# Designing a minibinder against a Planctomycetota DUF433 domain-containing protein

Target sequence: MGSPTHRVDHPYVSRRPGMAGGSPVIAGTKFPVRSLVQYVLKQGMSPEEVVREFAQLSLPAVYDALSYYYDHQAELEAEMEDNTEARWREET

Starting binder sequence: MDILIEIFIEAYKTAKSKKEFEEIKRRVKEEIQRLKKEGYSKEEIRKKLLLAMLRAMKSVMENSDDEPPRIDIVILAAMDELFEEIDR

Computed backbone of the complex, before any changes:
Amino acid sequence: MGSPTHRVDHPYVSRRPGMAGGSPVIAGTKFPVRSLVQYVLKQGMSPEEVVREFAQLSLPAVYDALSYYYDHQAELEAEMEDNTEARWREET
Amino acid sequence: MDILIEIFIEAYKTAKSKKEFEEIKRRVKEEIQRLKKEGYSKEEIRKKLLLAMLRAMKSVMENSDDEPPRIDIVILAAMDELFEEIDR
Repeated sequence: MGSPTHRVDHPYVSRRPGMAGGSPVIAGTKFPVRSLVQYVLKQGMSPEEVVREFAQLSLPAVYDALSYYYDHQAELEAEMEDNTEARWREET
Repeated sequence: MDILIEIFIEAYKTAKSKKEFEEIKRRVKEEIQRLKKEGYSKEEIRKKLLLAMLRAMKSVMENSDDEPPRIDIVILAAMDELFEEIDR
């Protein structure tokens, strides 16, 4: 009946070719989505606190990145586990 | 406050091994103990750590084209462990 709908992408999230692993960042910045997840979802900082301290970010960008995390949760959780202390010492 | 930022700026630039990470953890623990002796609560000290890490990341990103190092994730994931050790 109605026109097909298309999912709106996450306009505030991008991947940079040539960066280590191509990890998702907030668009226009080098700020990783994985770091935002840690500060806000794991450690309890509010999005408002983050934006206050990091003016390149905006509330729409912070919330879009958090939404991206939930859309790609398994990928980002695996990425965060790969950054554990054990991974930093593979060649000893 | 400024000491924590300096510690995390150094961590972002240099901590690439378990030995370097353990040294950063040691310095963070020393600062937590100092703040406790100054009368700050656990919650206040946790917030100070989070803010210092974020400010240090901002400083490093403004002076580098590279992706921030992954050390912030390692320290953030260890936050509860760090405070449990201090409380004991």

All structures here are computed, and every gain, loss or tie in binding is an estimate rather than a measurement.

## Step 1: S to A at position 17, D to H at 65, R to Q at 70

For this variant, predicted affinity stays about level with the starting design, which is kept. In the binder's loop, Q70 gives up the arginine's hydrogen bond to target N83 and packing on target W88, but escapes the like charge of target R34 and hydrogen-bonds to the backbone of target A20. Binder H65 gains a backbone hydrogen bond to target K30, while A17 remains peripheral. The gains and losses may cancel.

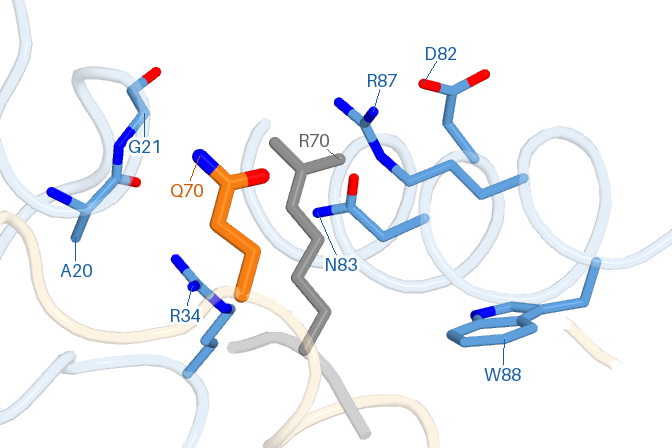
R to Q at position 70 near target A20, R34, N83 and W88, with the old side chain gray, the new one orange and target residues blue. Throughout, dashed lines are the polar contacts of just the one model drawn; the discussion ignores those that don't recur across predictions.

## Step 2: L to E at position 51, E to D at 67, L to R at 76

Modelled affinity following these mutations decreases, so the start remains the best design so far. On binder helix 3, E51 puts a negative charge beside target E53, where leucine packed. On helix 4, R76 loses the leucine's packing against target Q38, Y39 and Q43, and loop residue D67 slips off target M19. Charge repulsion and lost packing could each contribute.

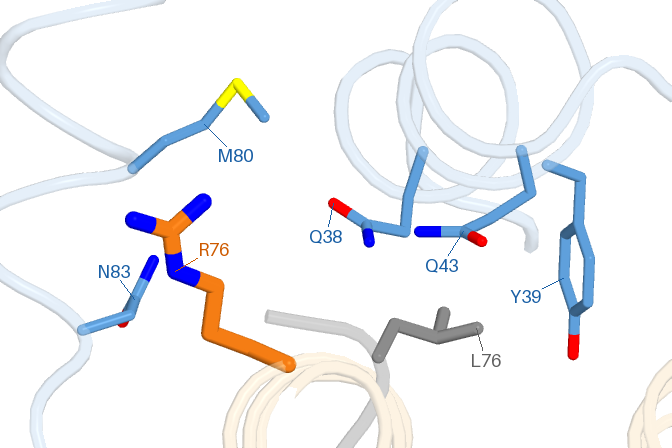
L to R at position 76, with target Q38, Y39 and Q43.

## Step 3: Y to L at position 12, K to R at 18, K to P at 58

Introducing these mutations is expected to lower binding, and they are dropped. Binder R18 rests on target W88 instead of E85 and R89, and L12 loses a marginal contact with target Y39. Binder P58 still meets target F54, but proline lacks the backbone NH that a helix needs and may distort helix 3.

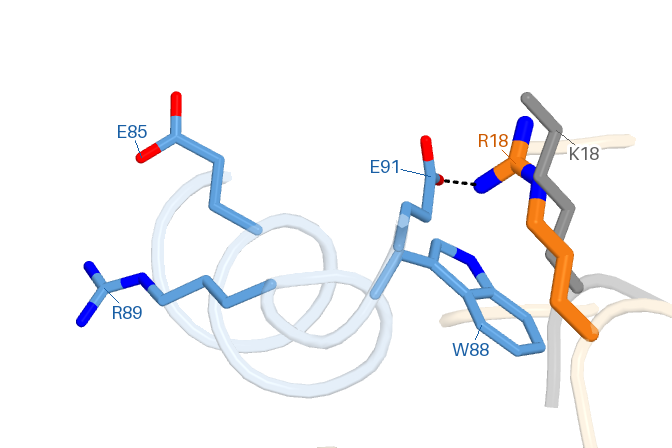
K to R at position 18, with target E85, W88 and R89.

## Step 4: L to T at position 54, D to Y at 65

This pair of substitutions greatly reduces predicted affinity and is discarded. The binder cannot be placed reliably, so the new contacts are unknown. Binder L54 lies on helix 3 against target F31, Y39, E53 and F54, whereas D65 only grazes target K30. A small polar threonine in that largely aromatic patch is the likelier cause, though it is not tested alone.

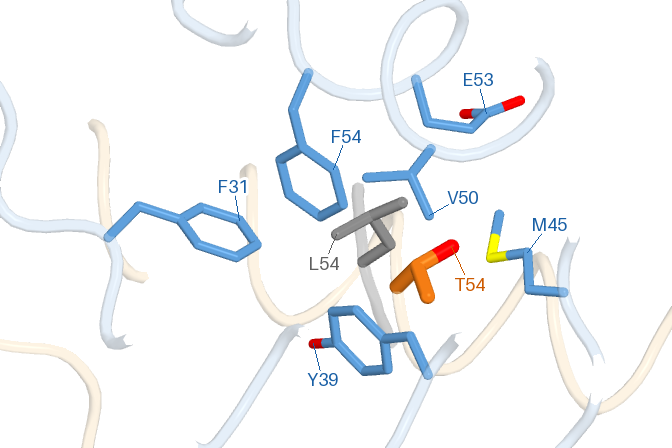
L to T at position 54, with target F31, Y39, E53 and F54.

## Step 5: L to M at position 50, S to D at 64, L to Q at 76

This set, compared with the best design so far, is predicted to reduce affinity and is not kept. Binder M50 retains target Q43 and M45, and D64 preserves the backbone hydrogen bond to target K30. Binder Q76 hydrogen-bonds to target S35, but neither it nor M50 packs on target Y39 as the leucines do. The new bond may not make up for uncovering that ring.

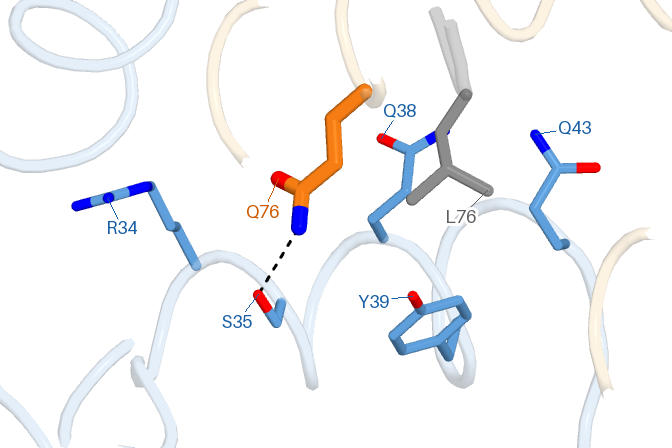
L to Q at position 76, with target S35, Q38 and Y39.

## Step 6: K to Q at position 18, L to W at 50, M to Q at 61

For this variant, computed affinity falls sharply, and the start is retained. No dependable binding arrangement emerges. Tryptophan may be too large for the place binder L50 occupies among target Y39, Q43 and M45. Glutamine also replaces the binder's hydrophobic M61 beside target F31 and F54, and removes the charge of K18 near target E85.

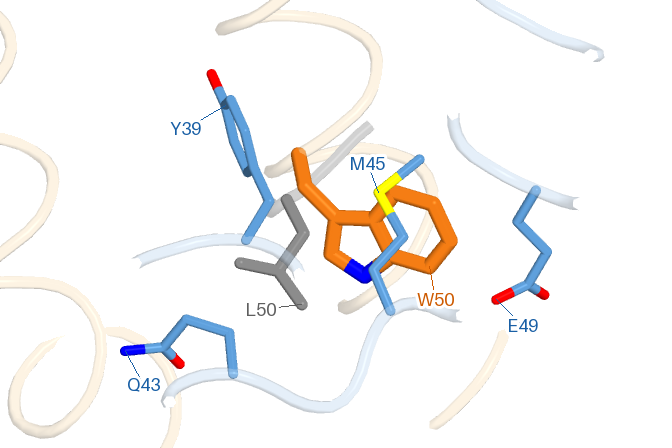
L to W at position 50, with target Y39, Q43 and M45.

## Step 7: K to Q at position 47, R to D at 55

Predicted affinity decreases after these helix 3 mutations, which are rejected. Binder K47 and R55 form salt bridges with target E49 and E53, respectively. Q47 keeps only a hydrogen bond, and D55 turns attraction into repulsion. This acidic stretch of the target appears to prefer positive partners.

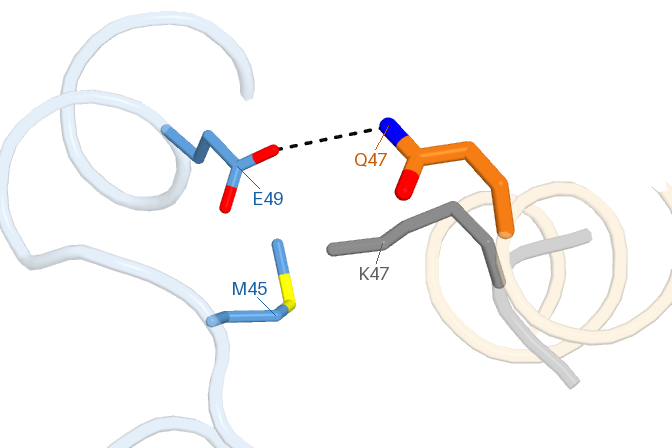
K to Q at position 47, with target M45 and E49.

## Step 8: K to M at position 18, L to H at 54

Introducing this pair is expected to lower binding severely, so it is set aside. The model settles on no trustworthy complex. Like threonine, histidine brings polarity to the binder position facing target F31, Y39 and F54, which may spoil the hydrophobic fit. Losing the binder's K18 near target E85 could also matter.

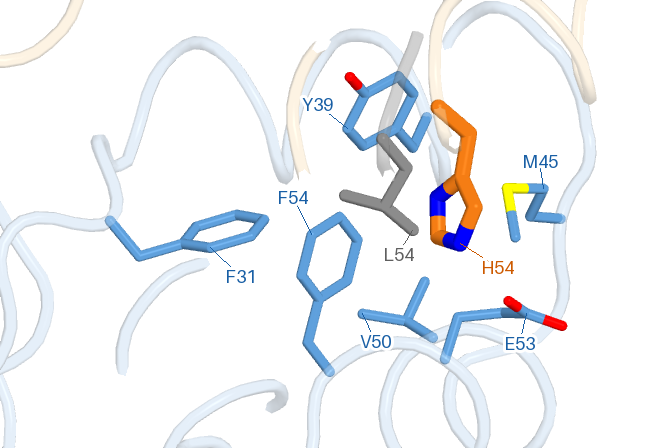
L to H at position 54, with target F31, Y39 and F54.

## Step 9: K to R at position 19, P to Y at 69

These substitutions are roughly neutral for predicted affinity and are not adopted. Neither lysine nor arginine at binder position 19 makes a lasting contact. Binder Y69 reaches target A20 and makes a backbone hydrogen bond to target R34, where proline had no stable partner. These contacts do not explain the lack of improvement.

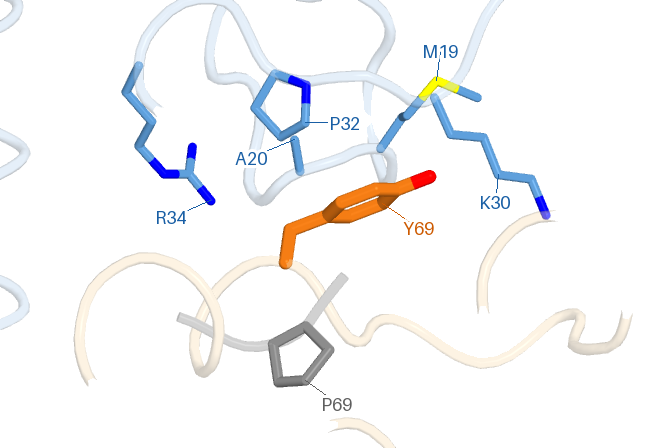
P to Y at position 69, with target A20 and R34.

## Step 10: M to L at position 61, E to D at 67

This pair is predicted to enhance affinity, and the variant becomes the best design so far. Binder L61 keeps the methionine's contacts with target K30, F31 and F54 using a less flexible side chain. The shorter D67 still meets target M19 and adds packing and a hydrogen bond to the backbone of target A20. Binder M53 also gains a backbone hydrogen bond to target Y39. D67 appeared in the weaker step 2 variant too, so any benefit seems to depend on context.

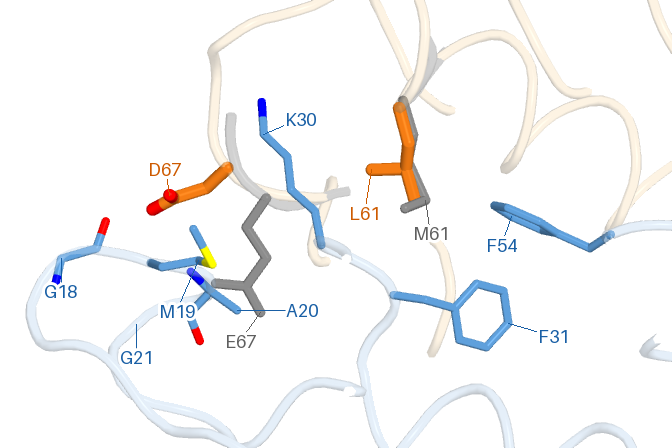
M to L at position 61 and E to D at 67, with target M19, A20, K30, F31 and F54.

## Step 11: A to L at position 15, K to D at 58, V to E at 74

For this variant, modelled affinity falls relative to the step 10 design, which stays in place. Binder L15 gains packing on target W88, and D58 hydrogen-bonds to target Q56. However, binder E74 loses target T84 and puts a charge against the W88 ring, a plausible cost. The backbone hydrogen bonds from binder M53 and L54 to target Y39 also disappear.

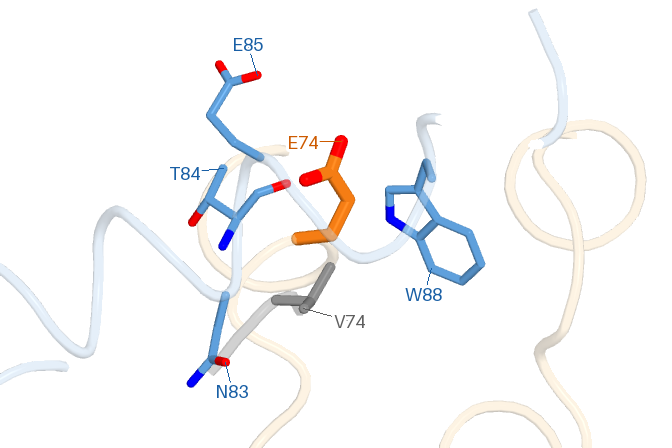
V to E at position 74, with target T84 and W88.

## Step 12: F to H at position 21, L to F at 50

Computed affinity following these mutations decreases steeply, and neither is kept. On binder helix 2, H21 shifts from target E85 to W88. Binder F50 touches target Q43 but loses M45, and the helix 3 backbone hydrogen bonds to target Y39 vanish. Together with the tryptophan variant, this suggests that a ring at position 50 keeps the helix from seating properly.

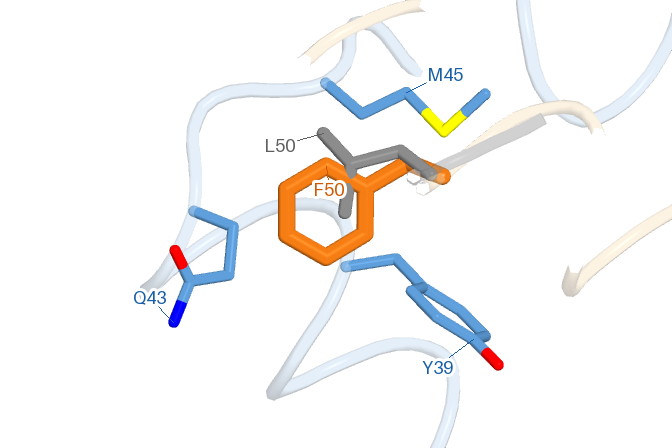
L to F at position 50, with target Y39, Q43 and M45.

## Step 13: A to V at position 15, M to Q at 57

Introducing this pair is expected to raise binding, and both mutations are carried forward. Binder V15 packs against target W88, which alanine hardly reaches. On helix 3, Q57 trades the methionine's contact with target F31 for hydrogen bonds to target S35 and Y39. An amide probably suits this spot because those hydroxyl groups are within reach, although the mutations' shares cannot be separated.

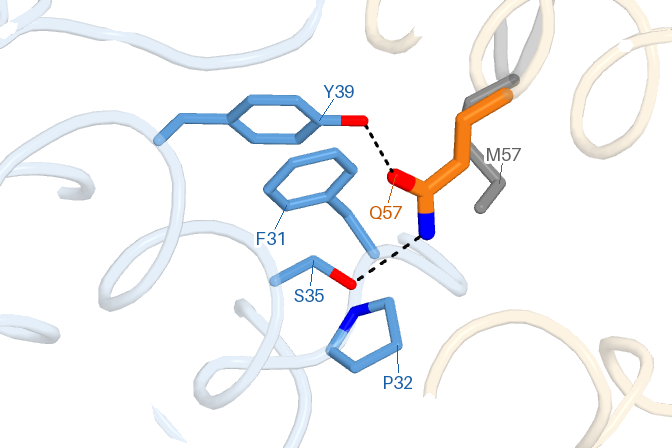
M to Q at position 57, with target F31, S35 and Y39.

## Step 14: E to R at position 22, L to F at 51, R to K at 70

These substitutions enhance predicted affinity over the step 13 design, and all join the best design so far. Binder R22 forms a salt bridge with target E90, where glutamate had no steady partner. Binder F51 extends the leucine's packing from target E53 to M45 and E49. Binder K70, replacing a now loosely engaged arginine, pairs with target E79 and rests on N83. Binder K18 also gains a backbone hydrogen bond with target R89. Better charge matching and broader packing may both help.

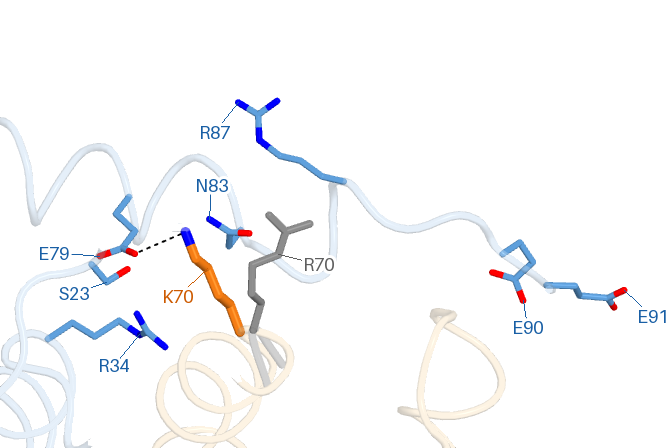
R to K at position 70, with target R34, E79 and N83.

## Step 15: L to F at position 61, I to R at 71

This pair, compared with the best design so far, is predicted to roughly preserve affinity and is not taken up. Binder F61 exchanges target K30 and F31 for P32, while R71 packs on target W88 as isoleucine does. Each side chain still finds a nonpolar surface, which may explain the tolerance.

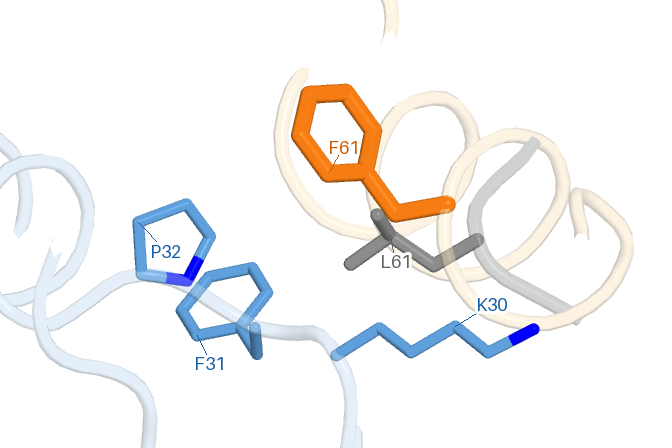
L to F at position 61, with target K30, F31 and P32.

## Step 16: F to Y at position 21, R to Q at 22, L to F at 76

For this variant, predicted affinity falls, so the step 14 design stands. Binder Q22 cannot keep the salt bridge to target E90, Y21 loses target W88, and K18 loses packing on target E85 and A86. Binder F76 retains the leucine's partners, target Q38 and Y39, so the contacts point more toward a loosened helix 2.

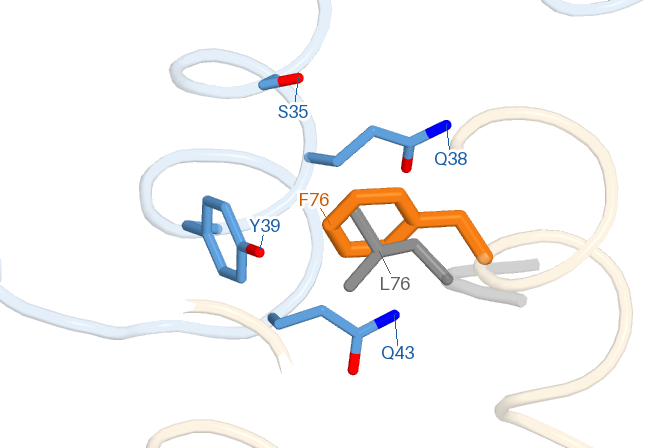
L to F at position 76, with target Q38 and Y39.

## Step 17: M to K at position 53, L to Y at 61

Modelled affinity is roughly maintained following these mutations, and the best design so far is unchanged. Binder K53 keeps its packing on target Y39 and adds side-chain hydrogen bonds to target Y39 and Q43. Binder Y61 moves to target P32, as phenylalanine did. The loss of the salt bridge between binder K25 and target E85 may offset the gains.

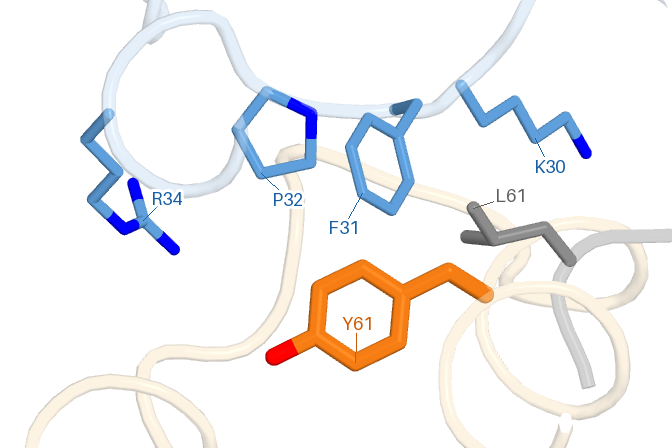
L to Y at position 61, with target K30, F31 and P32.

## Step 18: M to V at position 53, L to I at 54, L to E at 61

Introducing this set is expected to lower binding substantially, and it is discarded. Binder V53 scarcely reaches target Y39, and I54 loses target F31, V50 and E53 while picking up M45 and F54. Neither keeps its backbone hydrogen bond to target Y39. Binder E61 swaps hydrophobic packing for hydrogen bonds to target K30 and Q56. Branching next to the backbone in valine and isoleucine may disturb the helix's fit, but no single mutation is isolated.

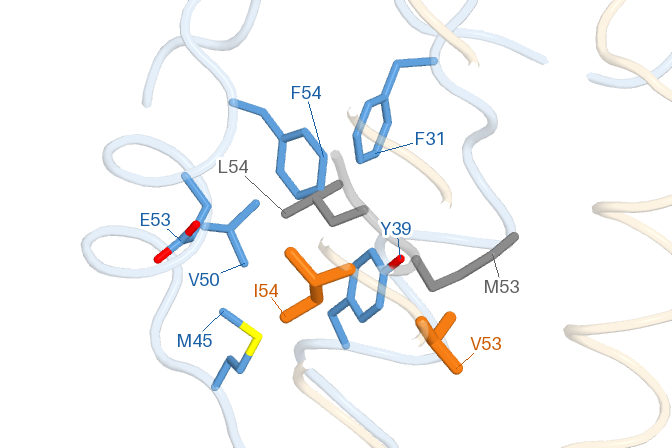
L to I at position 54 and M to V at 53, with target F31, Y39, V50 and F54.

## What the predictions favor

The best design overall comes from step 14 and combines the mutations of steps 10, 13 and 14. It has a confidently modelled interface and is predicted to bind far better than the start.

Final binder sequence: MDILIEIFIEAYKTVKSKKEFREIKRRVKEEIQRLKKEGYSKEEIRKKLLFAMLRAQKSVLENSDDDPPKIDIVILAAMDELFEEIDR

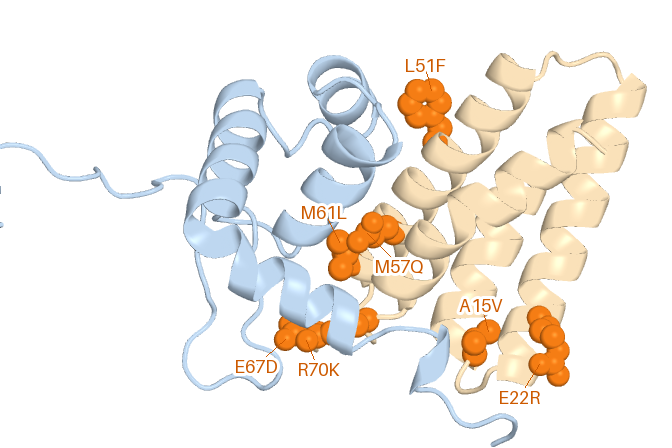
The whole final complex, with the target pale blue, the binder pale orange and side chains that differ from the start as orange spheres.

Because mutations are always tested in groups, preferences at single positions are inferences. The predictions favor leucine at binder positions 50, 54 and 76, around target F31, Y39, Q43 and M45. Every variant replacing one of these fares worse, especially those altering 54 or placing a ring at 50. Nearby, the favored binder residues are a long side chain at 53, a hydrogen-bonding glutamine at 57 for target S35 and Y39, phenylalanine at 51, and leucine or an aromatic residue at 61.

Around target W88, the models favor nonpolar packing from binder V15, F21 and V74, with K18 alongside. They also favor matched charges: binder R22, K25, K47, R55 and K70 pair with target E90, E85, E49, E53 and E79, respectively, and binder D67 and D72 with target R16 and R34.

The changes to avoid, on these predictions, are acidic residues at binder positions 51, 55, 61 and 74, proline within helix 3, and new hydrogen bonds gained at the expense of the leucine packing around target Y39.